Scientist: This site on YiiD, a probable galactoside O-acetyltransferase from Gammaproteobacteria, combines a strand edge that offers backbone hydrogen bonds with a largely greasy helix face bordered by charges. How does a nanobody satisfy both kinds of chemistry?

The target sequence is: MERYYQFRWEMLRKPLHQPKGSERDAWDAMAHHQMVVDEEGNLVAVGRLYINADNEASIRFMAVDPSVQEKGLGTLMAMTLESVARQEGVKRVTCSAREDAVEFFAKLGFVSQGEITTPQTTPVRHFFDD

The starting nanobody is: QVQLQESGGGLVQAGGSLRLSCAASGSEFEIAGRGWYRQAPGKEREFVATITRGGITNYADSVKGRFTISRDNAKNTVYLQMNSLKPEDTAVYYCAVFTLIRSPYRLFQLYWGQGTQVTVSS

This is the structural model for those sequences.
């Protein structure tokens, strides 16, 4: 797990000049964590799914190594995290998307909820109704 | 270890069809997802299509409506049916597989096939 949190900080917090520890929160202890390694064992992607007491799921801290960045790896990460939510009986998944990620999530069926909650992020949500 | 074997590539005229196959073999614990990617000469590898274990599909916009991803779980094989092919579809097509190595950490390993050439002539 140390490599997991180091990767999360390097990809998501270090570029914003955020200190060590800013990559974690209280929900990490109860969340579903996902890691992808390549054939050489190098960590190339991470993500987190958290399901709250109201049976609502959220994806956070999703990151893909830019040196291997392809839209398909991020897609597989998101789809496999959503699979966890479906297996747990959750009907929808929310993510706080930065402006540059909104279109990525839209291609996966997430719909903008129209509100900016944190600096330059918008909540997007995918409903699992068939 | 998982080994991926792609087949079905070749030369086809524009408007034609091809069906790619990718068979996974070896000691697998659990396949979480499968996909097809492609790389044209001088370009970055790009996403084409993915399918989850549960059968949920996603497609790149450039192939939506023309390509269909499917799977046969009994044969551990994923397919890409490519219709209405265009010269722009010319690329090496790669199969990719996510396998679950370890729970509860949900550690996955990404495997790539060796690629199969698809060439679409005008």
């Amino acid at each position: 797990m140390e490599r997991y949190y180091q990767f999360r900080w390097e990809m998501l917090r270090k570029p914003l000049h955020q200190p060590k520890g800013s990559e974690r929160d209280a929900w990490d202890a109860m969340a579903h964590h996902q890691m992808v390694v390549d054939e050489e064992g190098n960590l190339v992607a991470v993500g987190r799914l958290y399901i709250n007491a109201d049976n609502e799921a959220s994806i956070r801290f999703m990151a893909v190594d830019p040196s291997v960045q392809e839209k398909g790896l991020g897609t597989l990460m998101a789809m496999t995290l959503e699979s966890v939510a479906r297996q747990e009986g959750v009907k929808r998944v929310t993510c706080s998307a930065r402006e540059d990620a909104v279109e990525f999530f839209a291609k996966l069926g997430f719909v903008s909820q129209g509100e900016i909650t944190t600096p330059q992020t918008t909540p997007v949500r995918h409903f699992f109704d068939d | 270890q998982v080994q991926l074997q792609e087949s079905g590539g070749g030369l086809v005229q524009a408007g034609g069809s091809l069906r790619l196959s990718c068979a996974a073999s070896g000691s697998e614990f659990e396949i979480a997802g499968r996909g097809w990617y492609r790389q044209a000469p001088g370009k970055e590898r790009e996403f084409v299509a993915t399918i989850t274990r549960g059968g949920i599909t996603n497609y790149a916009d450039s192939v939506k409506g023309r390509f269909t991803i499917s799977r046969d779980n009994a044969k551990n094989t994923v397919y890409l049916q490519m219709n209405s092919l265009k010269p722009e579809d010319t690329a090496v097509y790669y199969c990719a597989v996510f396998t679950l190595i370890r729970s509860p950490y949900r550690l996955f390993q990404l495997y790539w096939g060796q690629g199969t050439q698809v060439t679409v002539s005008s």

Colleague: Nothing here is measured in a lab; structures and outcomes alike are computed. Numbering runs sequentially along each chain, not by an antibody scheme. At the start, the binder's CDR3 pairs its backbone with the target's Met35 and Val37, while CDR2 and part of the framework lie against the helix carrying Thr75, Leu76 and Met79.

Scientist: The first trial is Y111E, in CDR3. What happens?

Colleague: It is predicted to bind worse. The binder's Tyr111 rests against the target's Glu39, and with glutamate there the model cannot place the binder reliably. Swapping a ring for a negative charge beside another acid probably costs packing and adds repulsion.

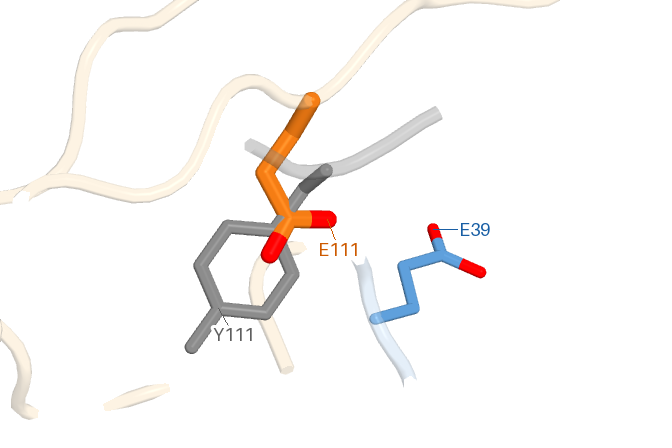
Y111E beside the target's Glu39, with the old side chain gray, the new one orange and target residues blue. Only one of the repeated predictions is pictured each time, with dashes for its possible hydrogen bonds; the text goes by what most predictions agree on, which may be fewer bonds.

Scientist: What about G33A/F108L, in CDR1 and CDR3?

Colleague: The pair is predicted to bind better and becomes the best design so far. The binder's Gly33 has no consistent contact, whereas alanine grazes the target's Leu76 and Thr80. The binder's Leu108 keeps phenylalanine's packing on Gln34 and Val36 and its backbone bonds to Met35 and Val37, and also reaches Thr80.

Elsewhere, the binder's Arg106 adds a backbone bond to the target's His33, though a few contacts along the helix disappear. CDR3 may sit more snugly, but neither edit can take the credit alone.

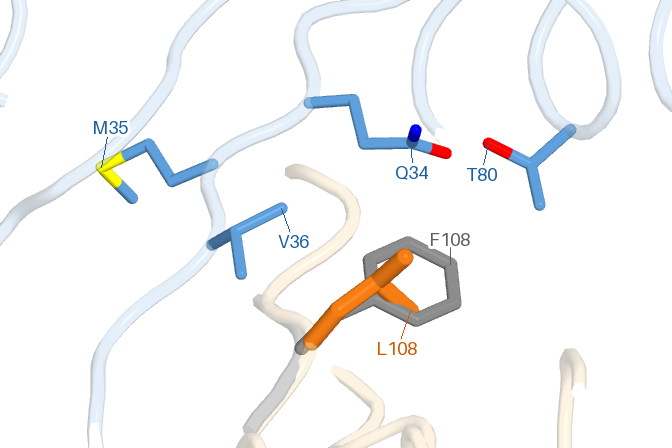
F108L with the target's Gln34, Met35, Val36 and Thr80.

Scientist: With those two carried forward, how does T50R in CDR2 fare?

Colleague: Predicted binding is far worse. The binder's Thr50 only brushes the target's Thr75 and Met79, and arginine leaves no dependable model of the complex. A long, charged side chain probably finds neither room nor a partner against this uncharged patch.

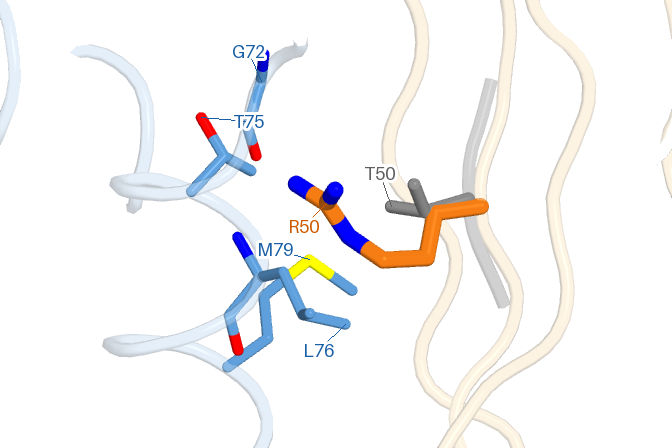
T50R, overlaid on the earlier design's pose, with the target's Gly72, Thr75, Leu76 and Met79.

Scientist: And A32Y, in CDR1?

Colleague: That variant is predicted to bind far worse. The binder's Ala32 just touches the target's Thr80, and with tyrosine the binder's placement becomes uncertain. A light contact need not mean spare space, and the ring may simply be too large.

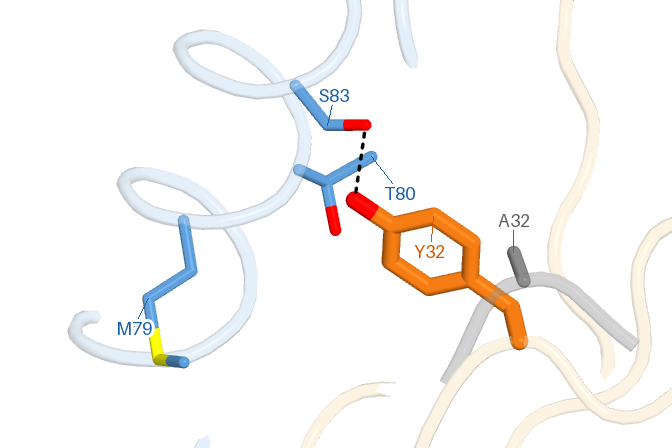
A32Y near the target's Met79, Thr80 and Ser83.

Scientist: What does L107S do in CDR3?

Colleague: It leaves the design predicted to bind far worse. The binder's Leu107 lies across the target's Met35 and Val37, and the serine variant has no convincing binding arrangement. Leucine probably buries those greasy side chains and shelters the backbone bonds nearby, which small, polar serine does poorly.

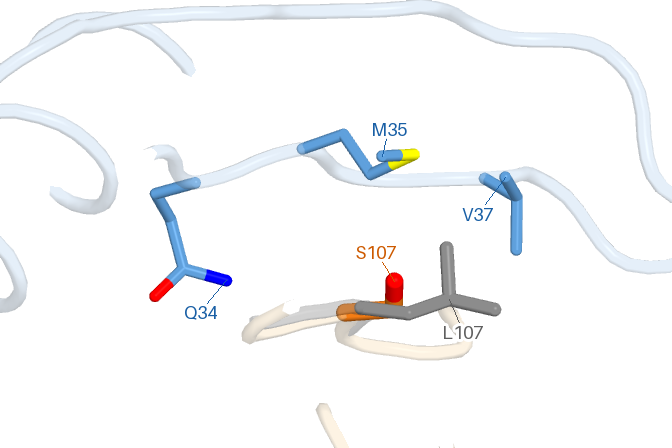
L107S with the target's Gln34, Met35 and Val37.

Scientist: How about F98W, also in CDR3?

Colleague: This one is predicted to bind better, so it joins the best design so far. The binder's Phe98 contacts the target's Val36, Leu73 and Leu76, while tryptophan keeps only Leu76. Around it, however, the binder's Leu108 gains Leu76, its Leu110 gains Asp38, and its Arg45 forms a backbone hydrogen bond to Lys71. The larger ring may help by shifting how its neighbours settle, since its own contacts do not explain the gain.

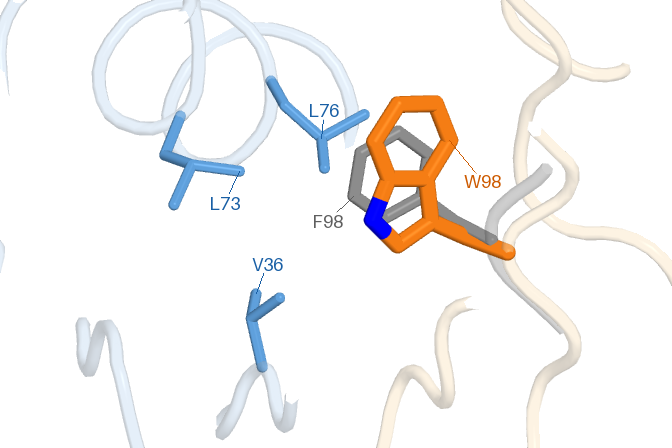
F98W with the target's Val36, Leu73 and Leu76.

Scientist: Building on that, what comes of L108M/L110F in CDR3?

Colleague: Together they are predicted to bind far worse. The binder's Leu108 nestles among the target's Gln34, Val36, Leu76 and Thr80, while its Leu110 bonds to the backbone of Val37 and touches Asp38. The variant cannot be positioned with confidence. Both replacements are hydrophobic, so shape is the likelier problem, but either or both could be responsible.

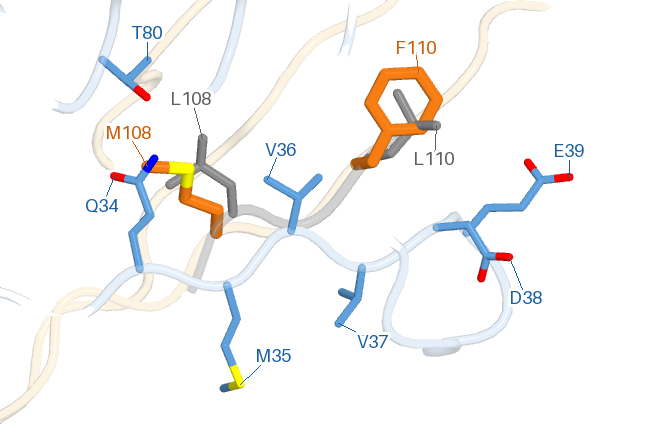
L108M/L110F, overlaid on the earlier design's pose, with the target's Gln34 through Glu39 and Thr80.

Scientist: What is the result of N58L, in CDR2?

Colleague: The prediction is that it binds worse. Like the binder's Asn58, leucine packs against the target's Thr75 and Met79, and it also reaches the target's own Leu108. Yet the binder's Phe47 loses Gly72, and its Arg45 loses the bond to Lys71. Leucine may nudge the framework out of place, although the contacts do not settle the cause.

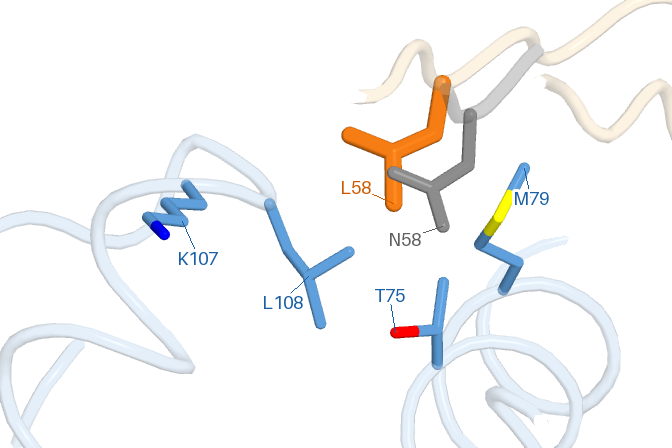
N58L with the target's Thr75, Met79, Lys107 and Leu108.

Scientist: And R53S/W98I, in CDR2 and CDR3?

Colleague: That combination is predicted to bind worse. Neither arginine nor serine at binder position 53 holds a lasting contact, and Ile98 touches the target's Leu76 just as tryptophan does. The framework rearranges: the binder's Tyr37 moves its hydrogen bond from Lys71 to Gly72, while Arg45 and Phe47 each lose a contact. Losing the ring's bulk is a plausible cause, but the two edits cannot be separated.

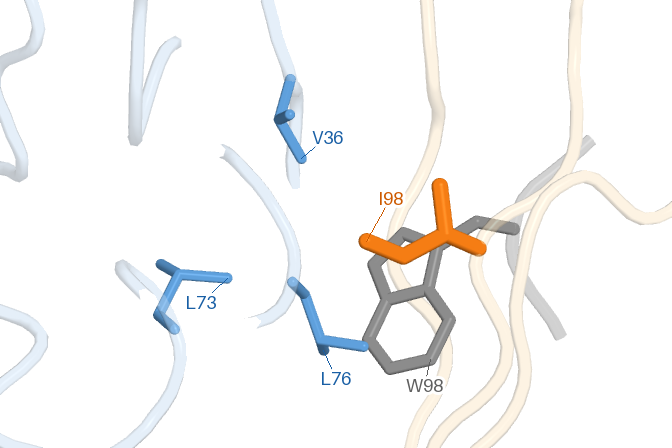
W98I with the target's Val36, Leu73 and Leu76.

Scientist: What happens with L108S in CDR3?

Colleague: Binding is predicted to be far worse. The binder's Leu108 bridges the target's strand and helix, from Val36 to Leu76, and serine yields no trustworthy arrangement. Serine could in principle make the same backbone bonds, which suggests that the pairing also needs a substantial hydrophobic side chain here, such as leucine or the original phenylalanine.

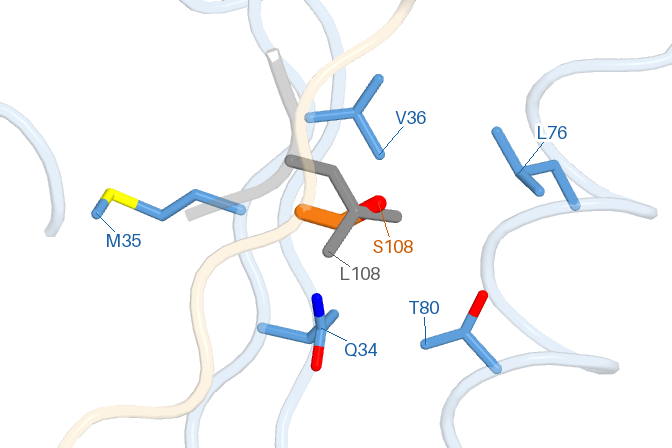
L108S with the target's Gln34, Met35, Val36, Leu76 and Thr80.

Scientist: How does T57S in CDR2 compare?

Colleague: It is predicted to bind about the same, and threonine stays. Either side chain only skims the target's Met79, so the methyl group seems to matter little. A few other contacts drop out, including the bond from the binder's Arg45 to Lys71, so losing that bond is not necessarily costly.

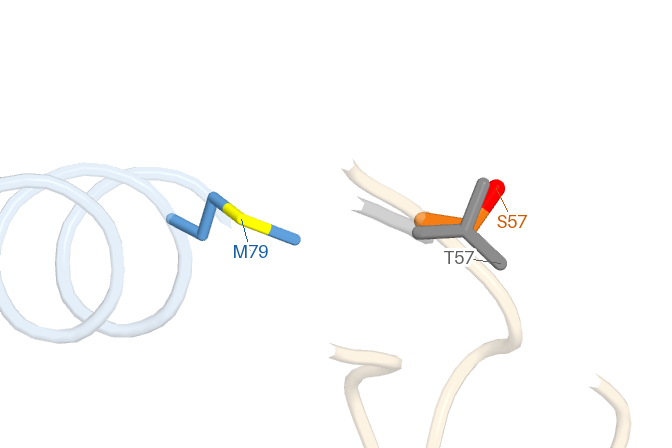
T57S beside the target's Met79.

Scientist: What about A33V, in CDR1?

Colleague: Predicted binding is essentially unchanged, so alanine remains. Valine turns a glancing touch on the target's Leu76 into real packing, but the binder's Leu108 loses that same partner. The binder's Trp112 gains Glu70, while contacts with Lys71 fall away. These gains and losses may cancel.

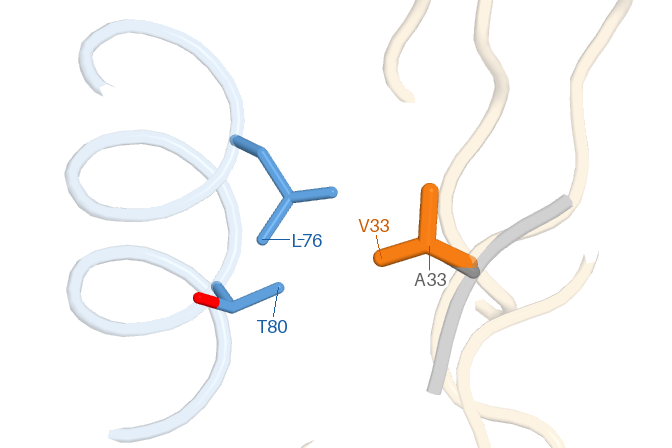
A33V with the target's Leu76 and Thr80.

Scientist: And L110Y, in CDR3?

Colleague: The design is predicted to bind worse with it. Tyrosine keeps leucine's backbone bond to the target's Val37 and its contact with Asp38, adds packing on Val36, Val37 and Glu70, and forms a hydrogen bond to Glu70. The only contact lost is the binder's Arg45 bond to Lys71, so the contacts do not account for the decline. An aromatic ring may fit awkwardly here, which would also be consistent with the earlier pair containing L110F.

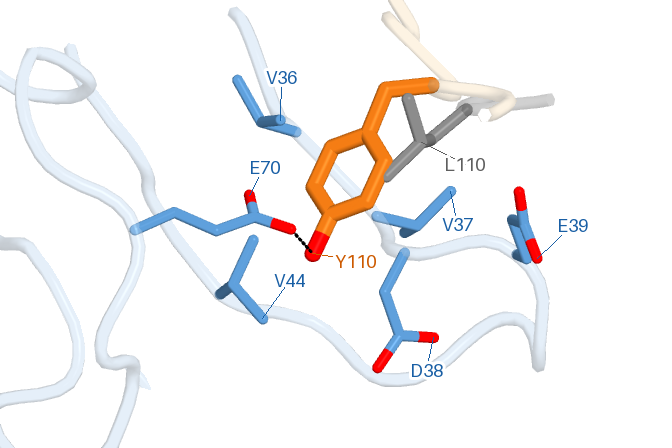
L110Y with the target's Val36, Val37, Asp38, Glu39, Val44 and Glu70.

Scientist: What does Q109R do in CDR3?

Colleague: It is predicted to bind much as before and is not kept. Both side chains lie on the target's Val37, and the hydrogen bond to the target's backbone shifts from Asp38 to Glu39. The binder's Leu110 adds a backbone bond to Glu39, and its Trp98 reaches Leu73. Despite the nearby acids, arginine forms no salt bridge, which may be why its charge brings no advantage.

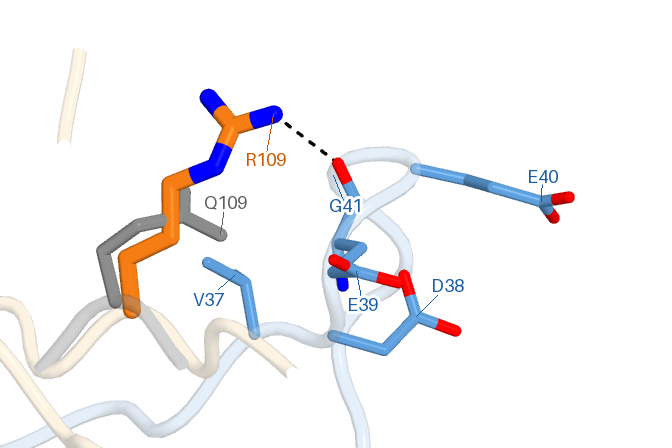
Q109R with the target's Val37, Asp38, Glu39, Glu40 and Gly41.

Scientist: How does T57D in CDR2 turn out?

Colleague: There is no real change in predicted binding, and threonine again stays. Aspartate grazes the target's Met79 just as lightly, and the binder's Tyr37 and Arg45 each lose a contact with Lys71. Since serine and aspartate are both tolerated, this side chain probably faces mostly solvent.

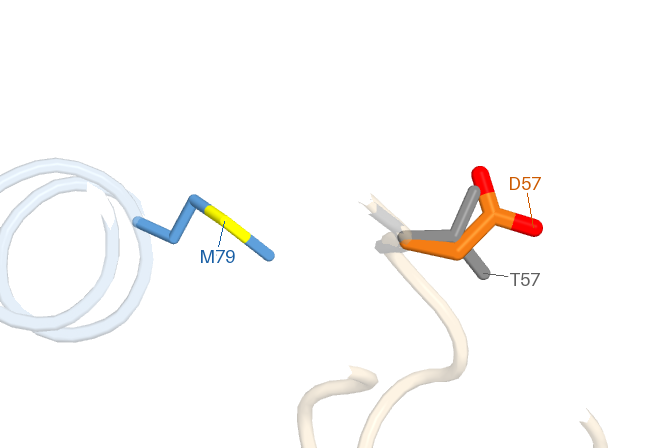
T57D beside the target's Met79.

Scientist: What about I56R, in CDR2?

Colleague: It is predicted to bind better and is carried forward. The binder's Ile56 packs against the target's Met79 and Arg86. Arginine keeps Met79, gives up Arg86, forms a salt bridge with Glu82 and donates a hydrogen bond to the backbone of the target's Leu108. The binder's own Leu108 loses Thr80. Arginine probably suits this spot because its carbon chain can cover methionine while its charged tip reaches polar partners.

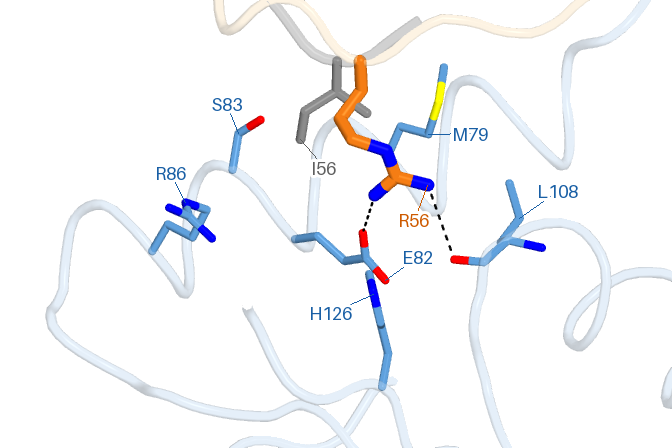
I56R with the target's Met79, Glu82, Ser83, Arg86, Leu108 and His126.

Scientist: Which design is best overall?

Colleague: The one carrying G33A/I56R/F98W/F108L. It is predicted to bind far better than the start, and its interface is modelled with confidence.

Its sequence is: QVQLQESGGGLVQAGGSLRLSCAASGSEFEIAARGWYRQAPGKEREFVATITRGGRTNYADSVKGRFTISRDNAKNTVYLQMNSLKPEDTAVYYCAVWTLIRSPYRLLQLYWGQGTQVTVSS

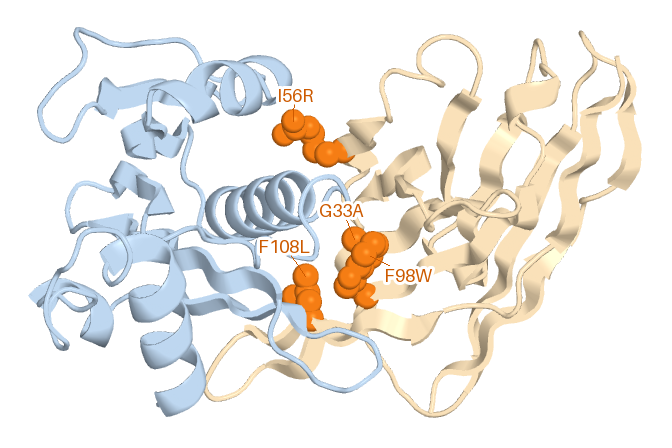
The final complex, with the target pale blue, the binder pale orange and side chains that differ from the start as orange spheres.

Scientist: So what does this target want from a binder?

Colleague: The predictions favor a CDR3 whose backbone, at binder positions 106, 108 and 110, pairs with the target's His33, Met35 and Val37, supported by leucines at 107, 108 and 110. Against the helix, they favor tryptophan at binder position 98 on Leu76, asparagine over leucine at 58, and arginine at 56, where it reaches Glu82. In the final model, the framework also holds the target's Lys71 and Gly72, and the binder's Asp61 forms a salt bridge with Lys107.

They disfavor serine at binder positions 107 and 108, bulky replacements for Ala32 and Thr50, tyrosine at 110, and glutamate at 111 beside the target's Glu39. Positions 33, 57 and 109 tolerate the alternatives tried. Extra contacts alone do not ensure better predicted binding, and the one added charge that helps has a specific partner within reach.